Scientist: The target is a bacterial RNase H type-1 domain-containing protein: MERVALKGQNLIIYTDGVSRGNPGDAGIGVVLKDKNGAVVDEIGKYIGTTTNNVAEYTALINALEYAVKHKTVSADIFLDSELVVRQMNGVYRVKDENLALLFNKAQALIKKIRVKGQGSRVTLTHIPREKNKEADNLANKAVDLHLSKK
The starting design is a 68-residue minibinder: RPRFDLDLSSADRQYLRSVLRALERGGRAAVARVYRENPEYAFAESDEEGTDRAIERALELREHLRRQ

Folding the sequences together gives this model.
């Protein structure tokens, strides 16, 4: 595990959620990079059985919790889920009750990052899957590890 | 020029392919059923609006695939 703390820094974050079936065994991956693109931390977790979109939100929430814990000034977050990005940016309504709970949690965390009266930024940008391989690998590895256990 | 397939998660793509298949096999009524059966993609104020938008996105997918 990387030991570098980026308190008061700008983070570049890649998130991914995967599932083996929908629903199915699910995992998340988060890659945290400094402004120069160097990896400063990573998260890979098995999260139980759920849908792919719940996994995508869970990865985002884990990234936001990291940013809050480390008092990140700004976070540029990249993920390959169009649905999640559009819901978070207000383009799509969130009518599903399970996604609505996760949406509200993610929004509350973004609010915590945006310090009172300052120009802290959290941006969410949709990217092609081909540009999200590191996070995807972490998520799949976590599921594979879980499935390899007795 | 981002390609349609390059911009979508696997769940997004699976959903739109199911919409496209429904449209081709049973028209708007079949798409309305797919839309209702996928509440995570219920993003519009009414089911009629959501169904119409799903059809539009599925037709965009079909056009993109035909260019390949």
């Amino acid at each position: 595990m990387e030991r570098v703390a980026l308190k008061g820094q700008n983070l570049i974050i890649y998130t991914d959620g995967v599932s083996r079936g929908n629903p199915g065994d699910a995992g998340i991956g988060v890659v945290l990079k400094d402004k120069n693109g160097a990896v400063v931390d990573e998260i890979g977790k098995y999260i139980g059985t759920t849908t792919n979109n719940v996994a995508e939100y869970t990865a985002l929430i884990n990234a936001l919790e990291y940013a809050v814990k480390h008092k990140t000034v700004s976070a540029d977050i990249f993920l390959d889920s169009e649905l999640v990005v559009r819901q978070m940016n207000g383009v799509y309504r969130v009518k599903d009750e399970n996604l609505a709970l996760l949406f509200n949690k993610a929004q509350a965390l973004i609010k915590k990052i945006r310090v009172k009266g300052q120009g802290s930024r959290v941006t969410l940008t949709h990217i092609p899957r081909e540009k999200n391989k590191e996070a995807d690998n972490l998520a799949n590895k976590a599921v594979d590890l879980h499935l390899s256990k007795k | 020029r981002p390609r349609f397939d390059l911009d979508l998660s696997s769940a997004d793509r699976q959903y739109l392919r199911s919409v496209l298949r429904a449209l081709e096999r049973g028209g708007r009524a079949a798409v309305a059923r797919v839309y209702r059966e996928n509440p995570e993609y219920a993003f519009a104020e009414s089911d009629e609006e959501g169904t119409d938008r799903a059809i539009e996105r599925a037709l965009e997918l079909r056009e993109h695939l035909r260019r390949q």
What is the site like?

Colleague: It includes target Asn52, Glu82, Leu83 and Gln87 in helices, Asp80 in a loop, and another loop from Gly90 to Asp96. The starting binder has no reliable placement. Nothing here is measured; structures and binding effects alike are computed.

Scientist: In the binder, does swapping glutamate 40 to aspartate, alanine 44 to isoleucine and threonine 51 to isoleucine help or hurt?

Colleague: It helps, by prediction. In a binder loop, Asp40 hydrogen-bonds to target Gln87 and the backbone of Lys95 and Asp96. Ile44 offers more nonpolar surface than alanine, lying against target Gly90 through Arg93 and pairing backbones with Val91. Ile51 makes no lasting contact. No swap earns sole credit, and this mutant becomes the running best.

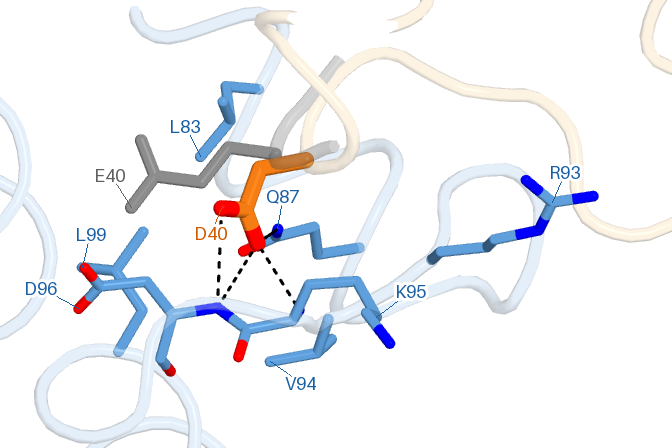
Glutamate 40 to aspartate near target Gln87, Lys95 and Asp96, with the old binder overlaid on the new pose, the old side chain gray, the new orange and target residues blue. Each close-up shows one of several predicted models, with close polar atoms joined by dashes; the description keeps to bonds found in a majority of the models.

Scientist: Is aspartate 12 to arginine with glutamine 14 to threonine a gain, a loss or neutral?

Colleague: A large predicted loss, with no dependable pose. In the binder's first helix, Asp12 normally hydrogen-bonds to target Glu82's backbone, and Gln14 to target Asn22. Arginine might seem a better neighbour for glutamate, but probably cannot replace aspartate as a hydrogen-bond acceptor.

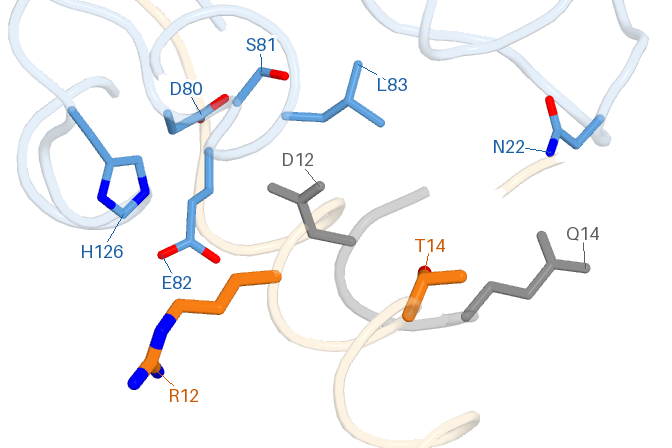
Aspartate 12 to arginine and glutamine 14 to threonine, overlaid on the earlier pose near target Glu82 and Asn22.

Scientist: With aspartate 12 to valine, tyrosine 41 to leucine and isoleucine 44 to serine, does it bind more tightly than the running best?

Colleague: No; predicted binding is far weaker, and placement is uncertain. The swaps remove Asp12's acceptor, Tyr41's ring against target Leu83 and Tyr92, and Ile44's bulk. Any could be responsible.

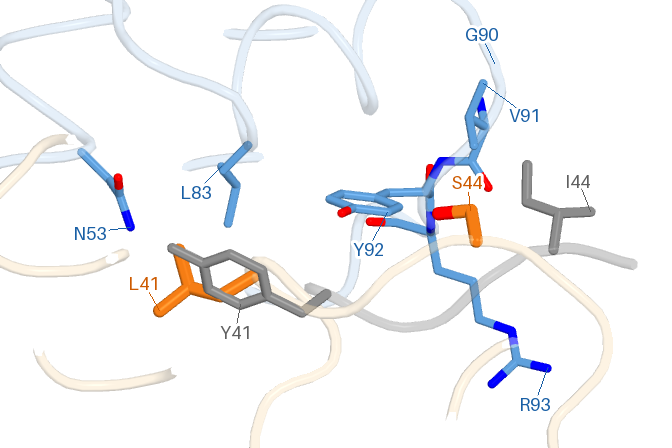
Isoleucine 44 to serine and tyrosine 41 to leucine, overlaid near target Leu83, Val91 and Tyr92.

Scientist: Is aspartate 40 to glutamine likely to strengthen binding?

Colleague: No, it is expected to weaken it greatly, leaving no clear pose. Glutamine is longer and uncharged, so it probably fits poorly where aspartate links target Gln87 to the nearby backbone.

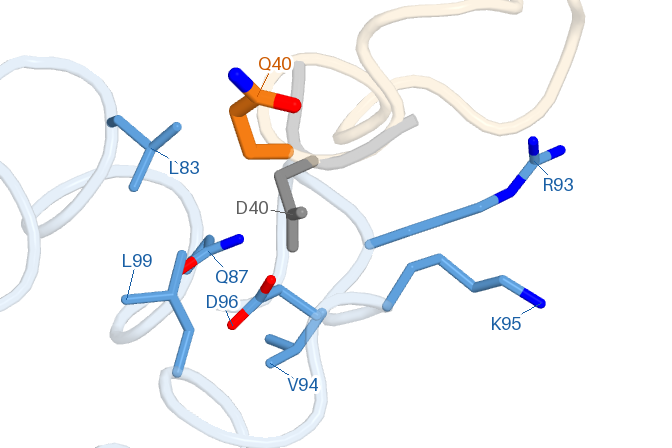
Aspartate 40 to glutamine, overlaid near target Gln87, Lys95 and Asp96.

Scientist: What is your verdict on alanine 42 to glycine with histidine 64 to arginine: help, hindrance or neither?

Colleague: A large help, as modelled, and both carry forward. Gly42 keeps the backbone hydrogen bond with target Arg93 but gives up alanine's packing there. Position 64 has no steady contact before or after. Elsewhere, binder Ser9 settles against target Ser81, and binder Arg53 gains a salt bridge to target Glu82. Glycine's flexibility may let the loop seat better, though its effect isn't isolated.

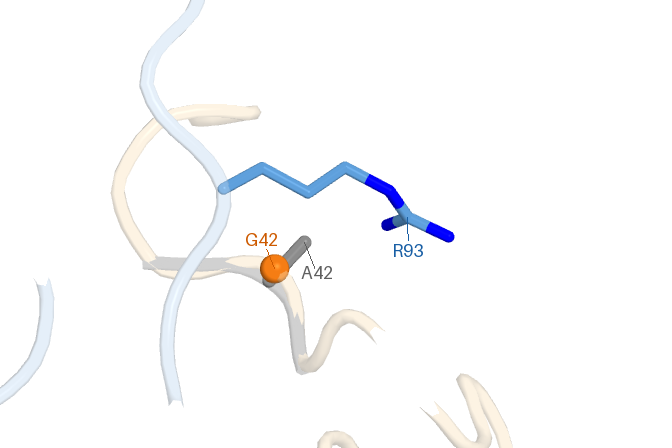
Alanine 42 to glycine beside target Arg93.

Scientist: Does tyrosine 41 to valine with aspartate 47 to glutamate reduce affinity?

Colleague: Yes, predicted affinity drops sharply, and no convincing pose remains. Valine probably cannot span target Leu83 and Tyr92 as the ring does. Glutamate keeps the charge, but its extra length may disturb binder Asp47's salt bridge with target Arg93.

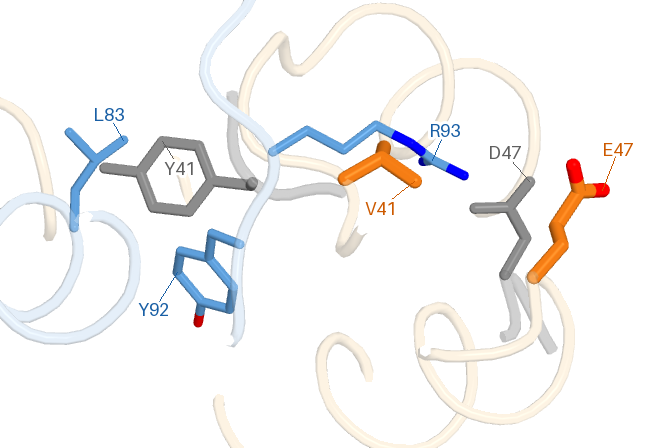
Tyrosine 41 to valine and aspartate 47 to glutamate, overlaid near target Leu83, Tyr92 and Arg93.

Scientist: Do glutamine 14 to asparagine, phenylalanine 43 to tyrosine and arginine 53 to methionine help or hurt?

Colleague: They hurt, in the prediction. Tyr43 retains phenylalanine's packing against target Val91 and Tyr92 and adds a hydrogen bond to Arg86. However, the shorter Asn14 loses target Asn22, and Met53 loses the bridge to target Glu82, while also ending a like-charge approach to Arg86. The losses apparently outweigh the gains.

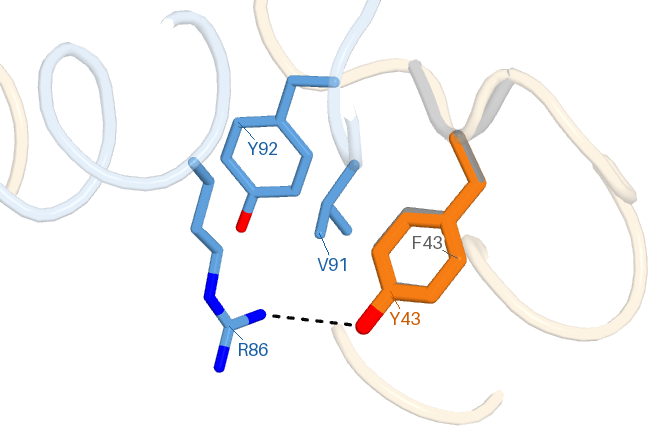
Phenylalanine 43 to tyrosine beside target Arg86, Val91 and Tyr92.

Scientist: How would you label serine 10 to histidine with aspartate 40 to lysine: gain, loss or neutral?

Colleague: A heavy computed loss, without a trustworthy pose. The serine that hydrogen-bonds to target Asn52 is gone. Lysine's side chain cannot accept Asp40's hydrogen bonds, and would bring positive charge near target Lys95.

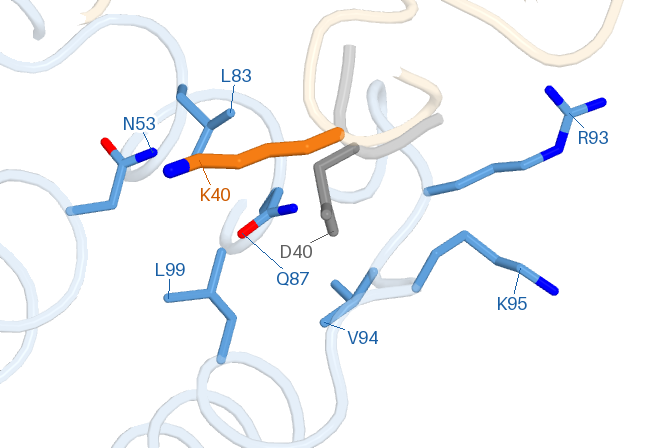
Aspartate 40 to lysine, overlaid near target Gln87 and Lys95.

Scientist: Does the mutant with leucine 8 to histidine and phenylalanine 43 to tryptophan bind more tightly?

Colleague: No; modelled binding is much weaker, and the pose is unresolved. Leu8 only grazes target Asp80 and Arg129, whereas Phe43 rests against target Val91 and Tyr92. Tryptophan may be too bulky there, though histidine could share the blame.

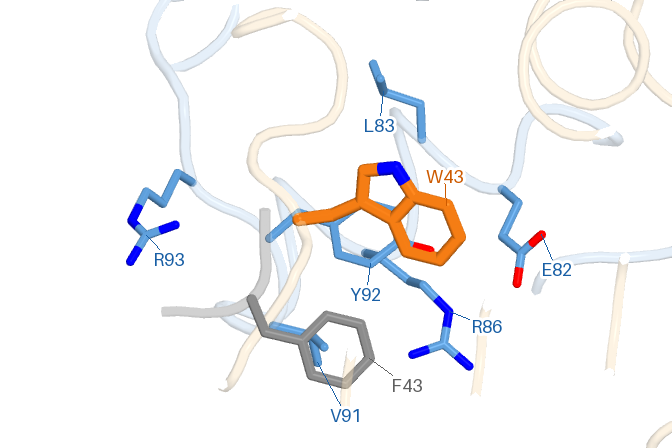
Phenylalanine 43 to tryptophan, overlaid near target Arg86, Val91 and Tyr92.

Scientist: Are tyrosine 41 to tryptophan and isoleucine 44 to aspartate likely to strengthen binding?

Colleague: No, they are predicted to weaken it severely, with no settled placement. Tryptophan may crowd target Leu83 and Tyr92, while aspartate would put a charge where isoleucine covers the target loop around Val91.

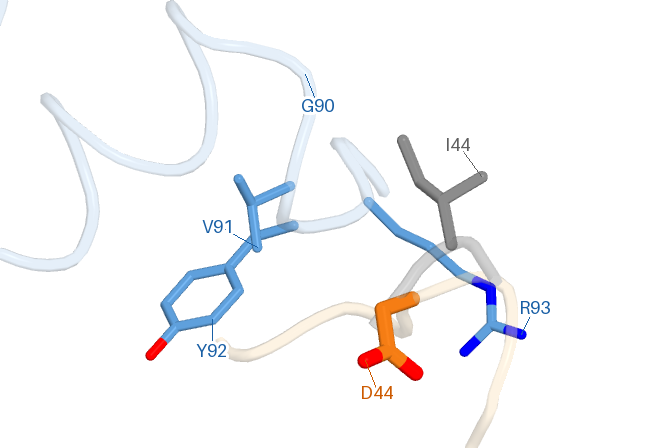
Isoleucine 44 to aspartate, overlaid near target Gly90 through Arg93.

Scientist: And your verdict on serine 9 to valine?

Colleague: A major hindrance, as computed; the binder can't be placed reliably. Ser9 pairs backbones with target Asp80 and nestles against Ser81. A branched, nonpolar side chain probably doesn't fit that close, polar spot.

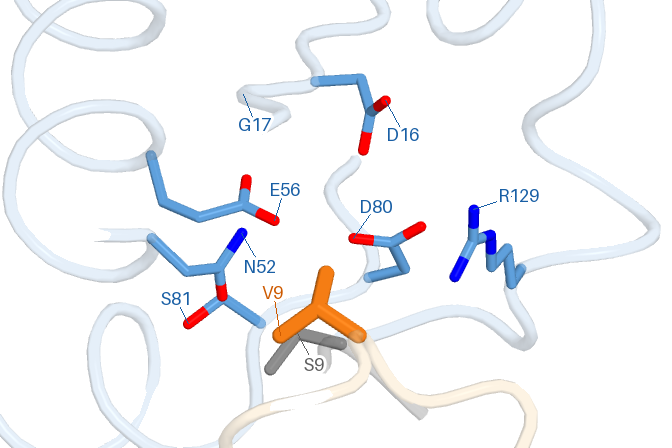
Serine 9 to valine, overlaid near target Asp80 and Ser81.

Scientist: Does aspartate 12 to glycine reduce affinity?

Colleague: Yes, expected affinity falls steeply, and the pose becomes doubtful. In the running best, Asp12 hydrogen-bonds to the backbone of target Glu82 and Leu83. This lone swap suggests those bonds outweigh repulsion from Glu82, although glycine may also loosen the helix.

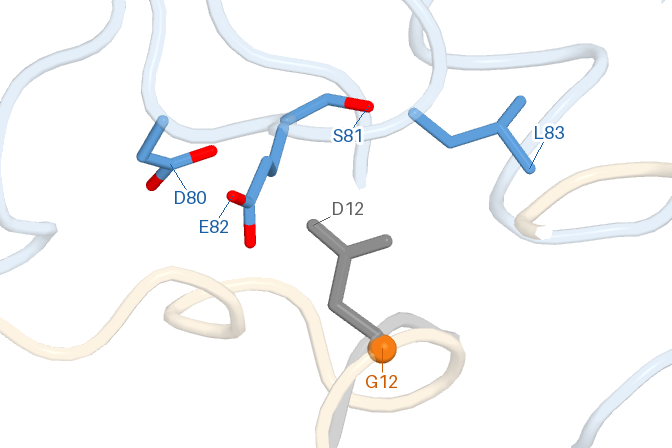
Aspartate 12 to glycine, overlaid near target Glu82 and Leu83.

Scientist: Does aspartate 40 to glutamate with isoleucine 44 to tyrosine help or hurt?

Colleague: It hurts badly in the prediction, and the binder shifts. Glu40 trades aspartate's hydrogen bonds for ones to target Thr51 and Asn53, and sits near the like-charged Asp96. Tyr44 makes a backbone hydrogen bond to target Arg93 but lacks isoleucine's packing. Binder Pro39 and Phe43 gain contacts, yet Ser9 leaves target Ser81, and binder Ser10 and Ala11 lose their bonds to target Asn52. The larger side chains may push the interface out of register.

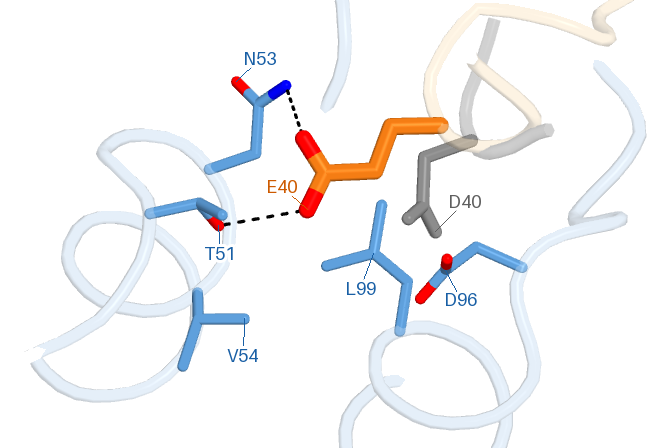
Aspartate 40 to glutamate near target Thr51, Asn53 and Asp96, with the old binder overlaid on the new pose.

Scientist: Gain, loss or neutral for alanine 11 to methionine with isoleucine 44 to alanine?

Colleague: A large modelled loss, with no firm pose. Ala11 sits against target Asn52, where methionine may lack room. Alanine at 44 could still pair backbones with target Val91, but would cover less of that loop.

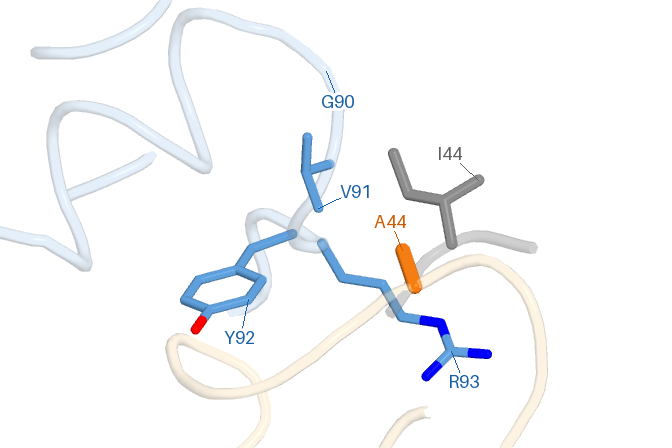
Isoleucine 44 to alanine, overlaid near target Gly90 through Arg93.

Scientist: Do alanine 11 to glutamate, aspartate 40 to glutamate and arginine 57 to glutamate tighten binding?

Colleague: No; predicted binding is far weaker, and placement is unreliable. Binder Arg57 forms a salt bridge with target Glu82, which glutamate would probably repel. The other swaps lengthen side chains beside target Asn52 and Gln87, so the cause may be shared.

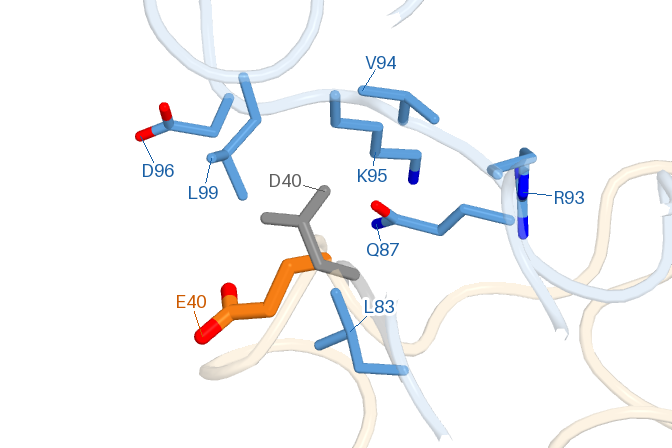
Aspartate 40 to glutamate near target Gln87, Lys95 and Asp96.

Scientist: Is isoleucine 55 to valine likely to strengthen binding?

Colleague: Yes, by prediction, and the swap is kept. Neither residue steadily touches the target from this spot in the third helix. Binder Asp12's charge no longer sits close to target Glu82, but binder Arg53 loses its bridge to that residue. The contacts don't clearly explain the gain.

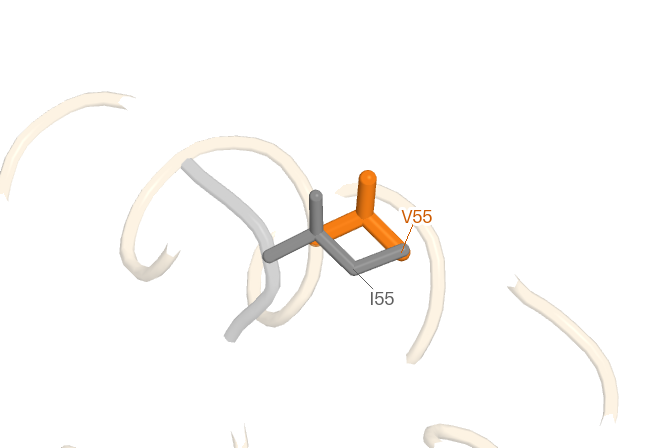
Isoleucine 55 to valine, with no target residue close enough to draw.

Scientist: Which design is best overall?

Colleague: That mutant, predicted to be far better than the start, with a confident interface. It carries Asp40, Gly42, Ile44, Ile51, Val55 and Arg64: RPRFDLDLSSADRQYLRSVLRALERGGRAAVARVYRENPDYGFIESDEEGIDRAVERALELRERLRRQ

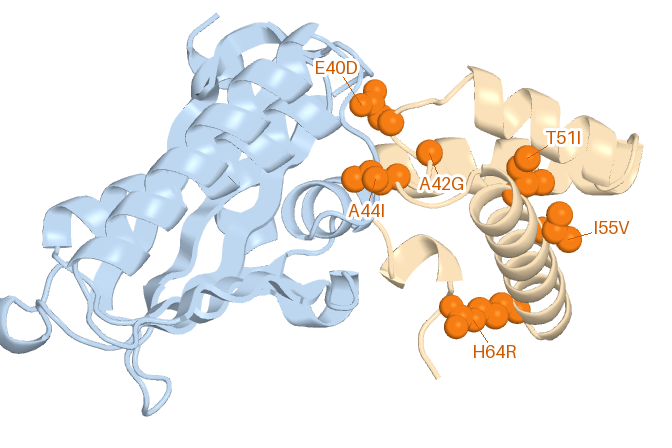
The final complex, with the target pale blue, the binder pale orange and side chains that differ from the start as orange spheres.

Scientist: What does this target want from a binder?

Colleague: The predictions favor two anchors, both using the target's backbone. One is the binder loop: short, acidic Asp40 for target Gln87, Lys95 and Asp96, aromatic Tyr41 and Phe43 against target Tyr92, Gly42 pairing with target Arg93, and hydrophobic Ile44 over target Val91. The other has small Ser9, Ser10 and Ala11 by target Asp80 and Asn52, with binder Asp12 accepting hydrogen bonds from target Glu82 and Leu83. Binder Asp47 and Arg57 add salt bridges to target Arg93 and Glu82, respectively.

Single swaps argue most clearly against valine at 9, glycine at 12 and glutamine at 40. Combined swaps suggest also avoiding other long side chains at 40, tryptophan at 41 or 43, replacements for Ile44, and charge reversal at 57.